# Tuning a nanobody against a DUF3224 protein

The starting design is a 112-residue nanobody modelled against a DUF3224 domain-containing protein from Actinomycetota, and it sits mainly on the target's strands. All structures and binding effects described here are computed, and none has been measured.

Target sequence: MPSLAKSSFTIDNRDNTPVEWNGGPMTRARWTKTFTGELTGTSVVELILLGPDGDGPAIYLGVERFDCELAGRKGGFLLIHSASMLGEAHEASWTIVPGSGTGELAGLSGRGEITPEHDLILHYDLEE

Starting nanobody: EVQLVESGGGLVQAGGSLRLSCVASGITVGLLAMAWYRQPPGNERDWVATIYGTKLDYADSVKGRFTVSRDNAKNTLYLQMNSLEPEDTATYYCWDFFEQIWGQGTLVTVSS

Co-folded model of the target and the binder:
Amino acid sequence: MPSLAKSSFTIDNRDNTPVEWNGGPMTRARWTKTFTGELTGTSVVELILLGPDGDGPAIYLGVERFDCELAGRKGGFLLIHSASMLGEAHEASWTIVPGSGTGELAGLSGRGEITPEHDLILHYDLEE
Amino acid sequence: EVQLVESGGGLVQAGGSLRLSCVASGITVGLLAMAWYRQPPGNERDWVATIYGTKLDYADSVKGRFTVSRDNAKNTLYLQMNSLEPEDTATYYCWDFFEQIWGQGTLVTVSS
């Protein structure tokens, strides 16, 4: 049974850089975040944001590194963001990278989601 | 700070019309991929319409009645709602794909 952790966050800094791309507007971004709630700590996410070119899709890709405390355990992990939108269809996933857990979070796995209230919910497992 | 603020909601009789606005501030990527959602009382948020690039897509339940448009000079997304039905009663939200952010919503009540 996966555990749940719900956390609020702020994006403290948005460093966005437009990038030349043949096939729609592209932005490289680095955002920093602070989390409060059941996960507390900070993160940095590196992002590629690709806007649509004509009828093509919009794309959001990221790798986010956490430095945090989760369920009383201190450490870090990586979260991969992958989202796309094309018309009514959109897909989004936030995945804890297996093997990325550090410190007391070694063995962490699972996934995330963003609520409409803009909270992060982690569905996670820790191997004993 | 990036914010989306919806307005234009209110009480309207069935068959009536409303125009909702979503004003975006602090957006650095532009109004390139945005959507309208609605949340009927006691239910989950449902997709209504999407604007991305030059394309518009609508949920089947609103096709022909609702129209999305945008004004890039004003950083504003619009939802024109015609032929409103009681089933359209909901809090309407705009959403930006790239910022992954929701507005606070505007309530639309359609009386029979």
């Amino acid at each position: 049974m996966p555990s749940l952790a719900k956390s609020s966050f702020t994006i403290d800094n948005r460093d966005n850089t437009p990038v030349e791309w043949n096939g729609g507007p592209m932005t490289r971004a680095r955002w920093t975040k602070t989390f409060t709630g059941e996960l507390t700590g900070t993160s940095v996410v590196e992002l590629i944001l690709l806007g649509p070119d004509g009828d093509g899709p919009a794309i959001y890709l990221g790798v986010e590194r956490f430095d945090c405390e989760l369920a009383g355990r201190k450490g870090g992990f990586l979260l991969i963001h992958s989202a796309s939108m094309l018309g009514e269809a959109h897909e989004a996933s936030w995945t804890i990278v297996p093997g990325s857990g550090t410190g007391e979070l070694a063995g962490l796995s699972g996934r995330g989601e963003i609520t409409p209230e803009h909270d992060l919910i982690l569905h996670y497992d820790l191997e004993e | 700070e990036v914010q989306l603020v919806e307005s234009g909601g209110g009480l309207v009789q069935a068959g009536g019309s409303l125009r909702l606005s979503c004003v975006a501030s602090g957006i650095t990527v532009g109004l390139l991929a945005m959507a309208w959602y609605r949340q009927p009382p006691g239910n989950e948020r449902d997709w209504v319409a999407t604007i991305y690039g030059t394309k518009l897509d609508y949920a089947d339940s609103v096709k022909g009645r609702f129209t999305v448009s945008r004004d890039n000079a004003k950083n504003t997304l619009y939802l024109q709602m015609n032929s409103l039905e009681p089933e359209d009663t909901a809090t309407y939200y705009c959403w930006d794909f790239f910022e992954q952010i929701w507005g606070q919503g505007t309530l639309v009540t359609v009386s029979s």

Residues are numbered sequentially along each chain, without an antibody numbering scheme. The nanobody's CDR3 loop lays Phe97 and Phe98 on a largely nonpolar patch of the target, while its Glu99 forms a salt bridge with target Arg14. CDR2 meets the target loops around Pro52 and Gly87, CDR1 reaches target Asn16 and Pro25, and the framework touches target Arg14, Glu88 and Pro116.

Every swap is in the nanobody. Each variant is made from the best design so far and compared with it.

## Methionine in place of Phe97

Phe97, in CDR3, rests on target Ala58, Ile59, Tyr60, Ala83, Ser84 and Met85. With methionine there, predicted binding is sharply reduced, and the model finds no dependable placement for the nanobody. Methionine is also hydrophobic, so the patch probably needs the broad, rigid ring as well as nonpolar character.

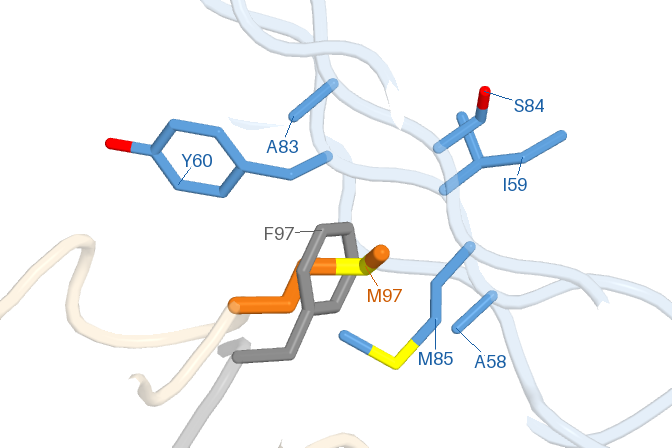
Methionine in place of Phe97 near target Ala58, Tyr60 and Met85, with the old side chain gray, the new one orange and target residues blue. Each close-up shows one of several predicted models, with close polar atoms joined by dashes; the text follows the consensus of the predictions, so the two can differ.

## Arginine in place of Ala33

Ala33, in CDR1, only grazes target Ala58 and Met85. Arginine here is predicted to destabilize the complex severely, leaving its arrangement uncertain. A long, charged side chain likely has little room against these nonpolar neighbors.

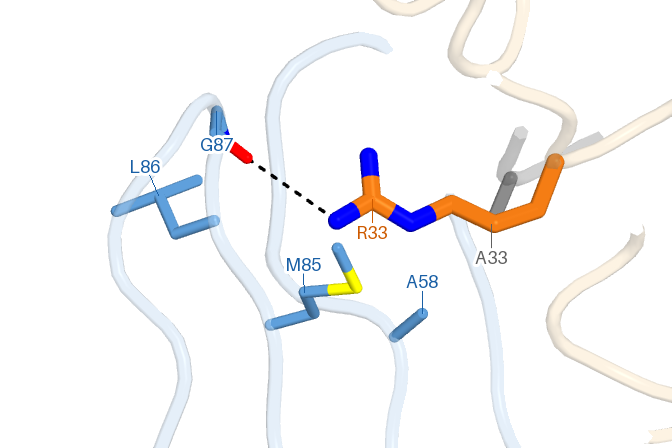
Arginine in place of Ala33, with target Ala58, Met85, Leu86 and Gly87.

## Asparagine, serine, arginine and methionine in place of Tyr52, Thr54, Phe97 and Phe98

In CDR2, Tyr52 contacts target Pro52, Leu86 and Gly87, hydrogen bonding to the Gly87 backbone, while Thr54 brushes target Gly54. In CDR3, Phe97 covers the patch around target Tyr60, and Phe98 lies against target Leu49, Leu50, Gly51 and Ala58.

The combination is computed to be unfavorable, and no trustworthy pose emerges. Losing three aromatic rings is a plausible cause, but the swaps cannot be judged separately.

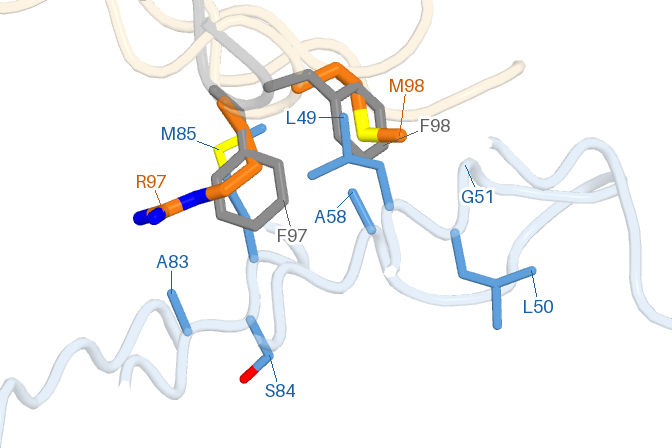
Arginine in place of Phe97 and methionine in place of Phe98, with target Leu49, Leu50, Ala58 and Met85.

## Asparagine in place of Phe98

This variant changes only the CDR3 ring that lies on target Leu49, Leu50, Gly51 and Ala58. Predicted binding is reduced, and the docking becomes unclear. A short, polar amide is probably a poor cover for these nonpolar residues.

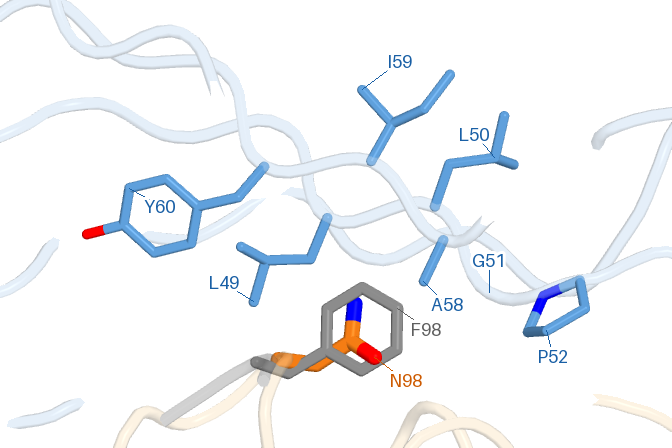
Asparagine in place of Phe98, with target Leu49, Leu50, Gly51 and Ala58.

## Lysine in place of Ala33

Lysine replaces the CDR1 methyl group that sits just within reach of target Ala58 and Met85. The swap is computed to be highly unfavorable, with no reliable pose. As with arginine, length, charge or both may be the problem.

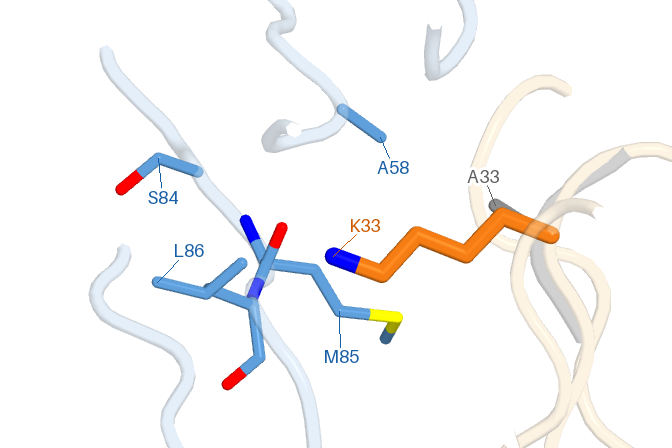
Lysine in place of Ala33, overlaid on the earlier design's pose beside target Ala58, Ser84 and Met85.

## Asparagine in place of Thr54

Thr54, in CDR2, makes only glancing contact with target Gly54. With asparagine, predicted binding is essentially unchanged. The new residue is just as loosely engaged, which suggests a peripheral position. Elsewhere, the nanobody's Gln100 gains contact with target Trp94. The swap is not kept.

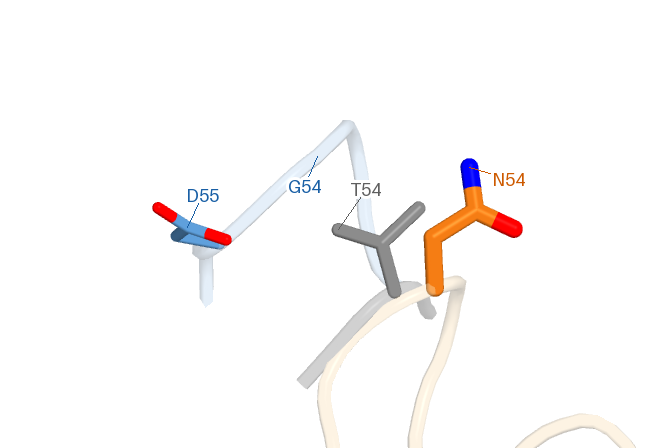
Asparagine in place of Thr54, with target Gly54 and Asp55.

## Isoleucine in place of Thr50

Thr50, also in CDR2, leans on target Met85. Isoleucine leaves predicted binding about where it was. It contacts target Met85 and Gly87, and nanobody Val29 now meets target Leu49. However, nanobody Asp57 loses target Gly87, and Gln100 loses target Tyr60. These shifts may cancel, and the starting design remains the best so far.

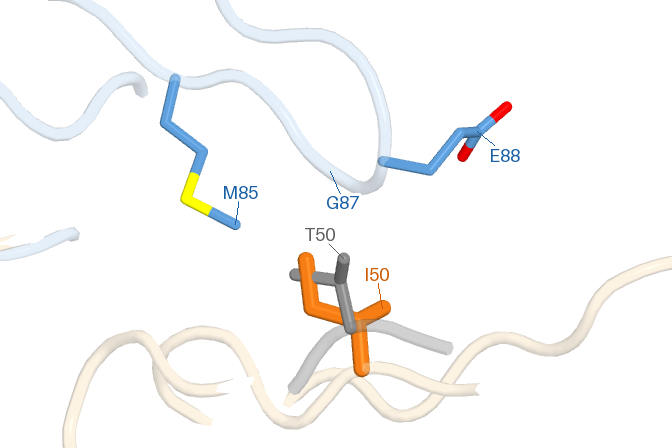
Isoleucine in place of Thr50, with target Met85, Gly87 and Glu88.

## Arginine in place of Gln100

Gln100, in CDR3, rests against target Tyr60. Arginine here is predicted to stabilize the complex. It keeps the Tyr60 contact and adds a hydrogen bond to target His90, while its backbone hydrogen bonds to target His118. The longer side chain probably helps by lying along the aromatic ring and still reaching a polar partner. This variant becomes the best design so far, and Arg100 is carried forward.

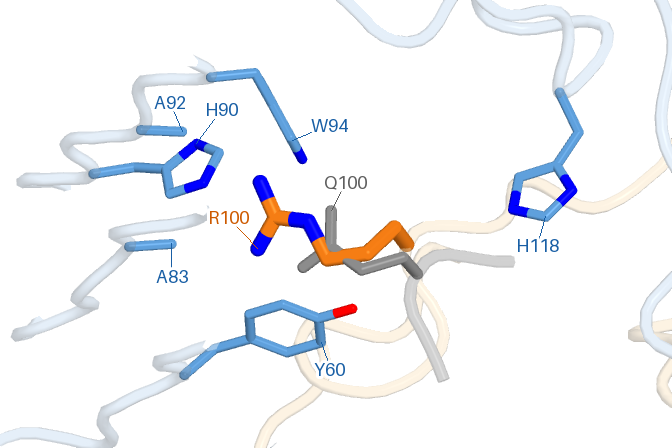
Arginine in place of Gln100, with target Tyr60, His90, Trp94 and His118.

## Glycine, isoleucine, leucine and aspartate in place of Asp57, Trp95, Phe97 and Glu99

In the best design so far, Asp57 of CDR2 touches target Gly87. In CDR3, Trp95 contacts target Met85 and His90, and Phe97 now reaches His90 as well as its original patch. Glu99 pairs with target Arg14 and makes a backbone hydrogen bond to target His118.

Predicted binding is greatly reduced, and the model cannot settle on a pose. Trading two rings for smaller aliphatic groups may leave the interface underfilled, though no single swap can be blamed.

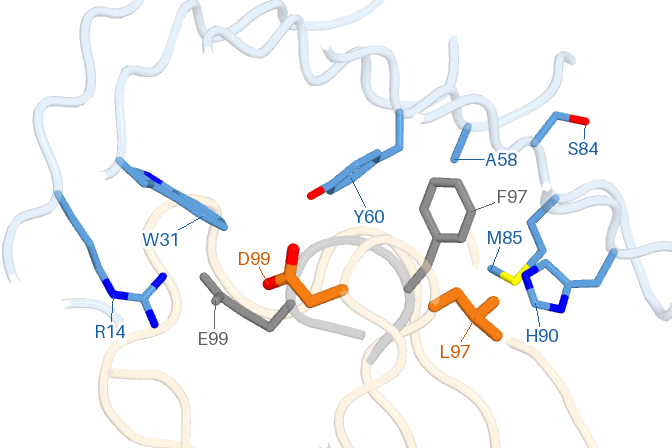
Leucine in place of Phe97 and aspartate in place of Glu99, overlaid on the earlier design's pose near target Arg14, Tyr60 and Met85.

## Lysine, phenylalanine, tyrosine and isoleucine in place of Thr50, Trp95, Phe97 and Glu99

Thr50 now contacts target Met85 and Gly87 and hydrogen bonds to the Gly87 backbone. Trp95 and Phe97 share target Met85 and His90, and Glu99 engages target Arg14 and His118.

Together, the swaps are predicted to destabilize the complex strongly, and its geometry is unresolved. Keeping positions 95 and 97 aromatic is not enough here. A charge beside target Met85, altered ring shapes and the loss of the acid facing Arg14 could each contribute.

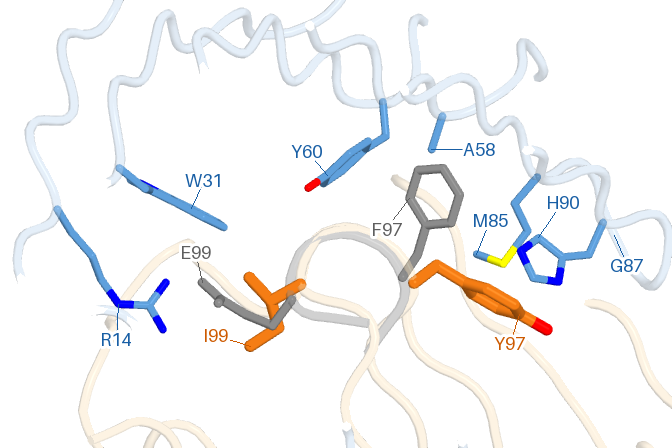
Tyrosine in place of Phe97 and isoleucine in place of Glu99, overlaid on the earlier design's pose near target Arg14, Tyr60 and His90.

## Serine in place of Thr28

In the best design so far, Thr28 of CDR1 sits against target Asn16 and Trp31. The swap is computed to be roughly neutral. Serine gives up the Trp31 contact and hydrogen bonds to Asn16, so either small hydroxyl side chain seems adequate. Threonine stays.

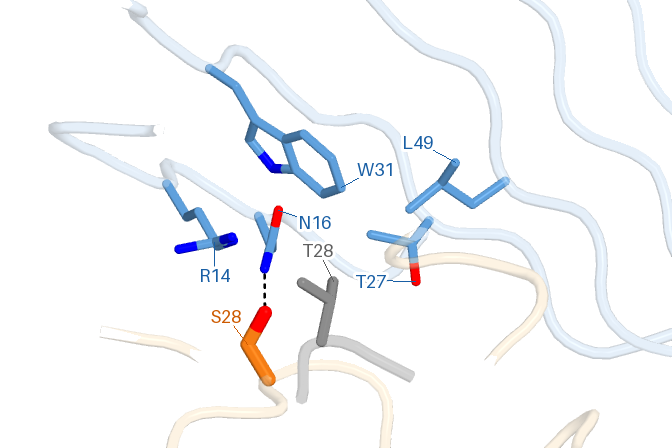
Serine in place of Thr28, with target Arg14, Asn16 and Trp31.

## Asparagine and aspartate in place of Thr28 and Ala33

Both positions are in CDR1, with Thr28 against target Asn16 and Trp31, and Ala33 skimming target Ala58 and Met85. The pair is computed to be very unfavorable and yields no convincing pose. Aspartate is the likelier culprit, since both positive residues also fare badly at position 33, but asparagine's effect is not isolated.

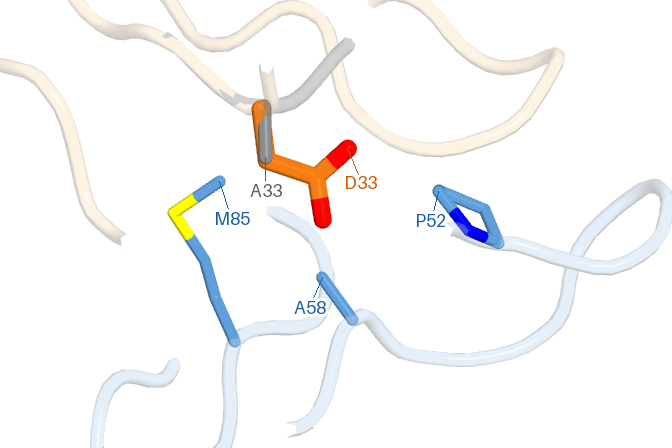
Aspartate in place of Ala33, overlaid on the earlier design's pose beside target Pro52, Ala58 and Met85.

## Lysine in place of Phe98

Phe98 still covers target Leu49, Leu50, Gly51 and Ala58 from CDR3. Lysine reduces predicted binding by a wide margin, and the nanobody's placement is in doubt. Like asparagine, it lacks a flat face for this surface, and burying its charge probably adds a cost.

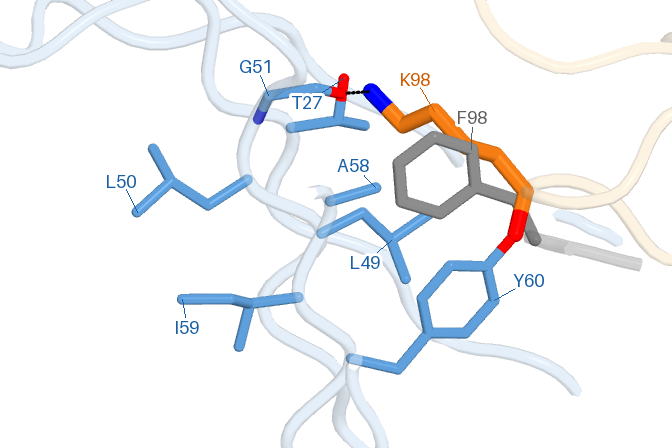
Lysine in place of Phe98, with target Leu49, Leu50, Gly51 and Ala58.

## Lysine and aspartate in place of Tyr52 and Glu99

Tyr52, in CDR2, contacts target Pro52 and Leu86 and both touches and hydrogen bonds to target Gly87. Glu99, in CDR3, holds the salt bridge to target Arg14 and the backbone bond to target His118.

Predicted binding is improved. Lys52 gives up Gly87 but runs along target Pro52, Pro57, Ala58, Met85 and Leu86, and hydrogen bonds to the backbone of target Asp55 and Gly56. Asp99 keeps the salt bridge and loses the His118 bond, while nanobody Thr28 picks up target Leu49. Lysine's reach into the loop is a plausible source of the gain, although neither swap is tested alone. Both are carried forward.

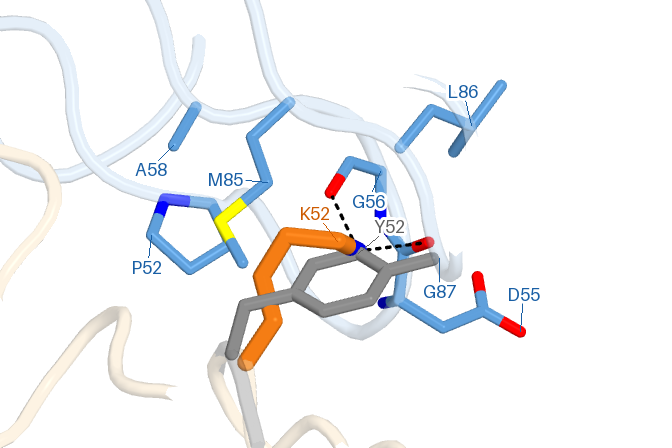
Lysine in place of Tyr52, with target Pro52, Asp55, Gly56, Met85 and Leu86.

## Valine, arginine, tyrosine and glutamate in place of Leu31, Lys52, Phe98 and Asp99

Leu31, in CDR1, has no consistent contact with the target. Lys52 spans the target's Asp55 loop, Met85 and Leu86. Phe98 lies on the patch around target Leu49 and Leu50, and Asp99 pairs with target Arg14.

This set is computed to be favorable. Val31 settles against target Pro25 and Gly51. Arg52 retains the bonds to the backbone of target Asp55 and Gly56 and the contacts with Met85 and Leu86, but loses Pro52, Pro57 and Ala58. Tyr98 stays on target Leu49 and Leu50 and adds hydrogen bonds to the Leu50 and Gly51 backbone. The restored Glu99 keeps Arg14, touches target Trp31 and regains the His118 bond.

Elsewhere, nanobody Trp47 gains target Gly87, Thr28 loses packing against target Asn16 and Leu49, and Arg45 leaves target Pro116. The added hydrogen bonds and valine's fit may all help, but the credit belongs to the set, which is carried forward whole.

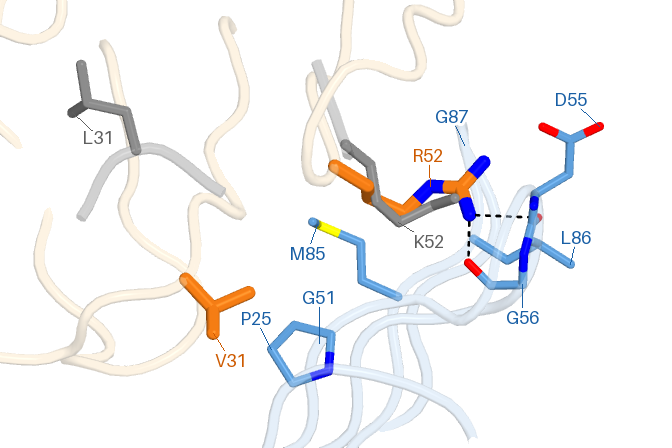
Valine in place of Leu31 and arginine in place of Lys52, with target Pro25, Gly51, Asp55, Gly56 and Met85.

## Leucine, histidine, lysine and leucine in place of Val31, Ala33, Phe97 and Glu99

In CDR1, Val31 touches target Pro25 and Gly51, and Ala33 lies at the edge of target Ala58 and Met85. In CDR3, Phe97 covers the patch around target Tyr60, and Glu99 engages target Arg14, Trp31 and His118.

The variant is predicted to destabilize the complex markedly, with no credible pose. Crowding at position 33, a charge replacing the Phe97 ring and loss of the salt bridge are all possible causes.

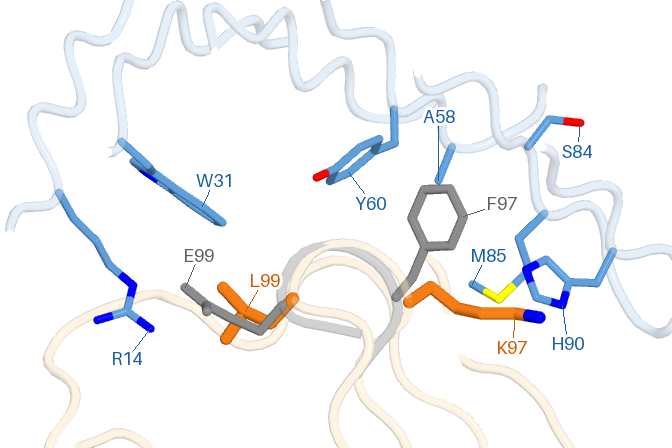
Lysine in place of Phe97 and leucine in place of Glu99, overlaid on the earlier design's pose near target Arg14, Trp31, Tyr60 and Met85.

## The resulting design

The best design overall has valine in place of Leu31, arginine in place of Tyr52, tyrosine in place of Phe98 and arginine in place of Gln100. Its predicted binding is greatly improved over the start, and its interface is modelled with confidence.

Final nanobody: EVQLVESGGGLVQAGGSLRLSCVASGITVGVLAMAWYRQPPGNERDWVATIRGTKLDYADSVKGRFTVSRDNAKNTLYLQMNSLEPEDTATYYCWDFYERIWGQGTLVTVSS

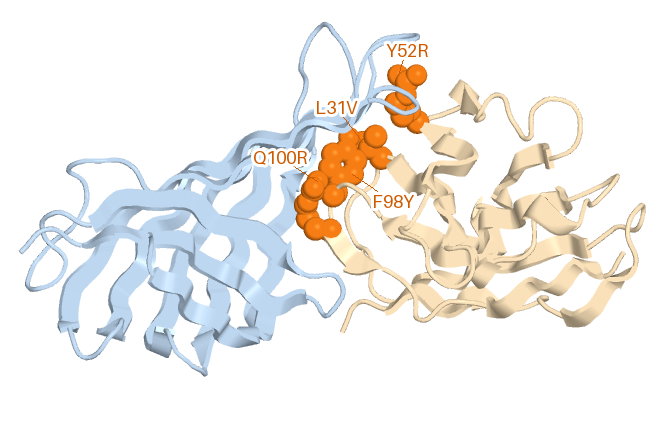
The whole final complex, with the target pale blue, the nanobody pale orange and side chains that differ from the start as orange spheres.

## What this target wants

The predictions favor an aromatic center supplied by CDR3. Phenylalanine at 97 suits the patch formed by target Ala58, Tyr60 and Met85, with Trp95 alongside. Position 98 appears to need a ring over target Leu49 and Leu50, and tyrosine offers backbone hydrogen bonds too.

Around that center, they favor side chains that reach polar partners. Arginine at 100, facing target Tyr60 and His90, is the only swap shown to help by itself. Lysine or arginine at 52 reaches the backbone of target Asp55 and Gly56, and an acid at 99 pairs with target Arg14. These choices, like valine at 31, are supported only in combinations. Positions 28, 50 and 54 accept the modest single swaps tried, without predicted gain.

The predictions argue against replacing Phe97, putting asparagine or lysine at 98, and introducing a large or charged residue at 33, where alanine hardly touches the target yet seems to leave little room for anything more.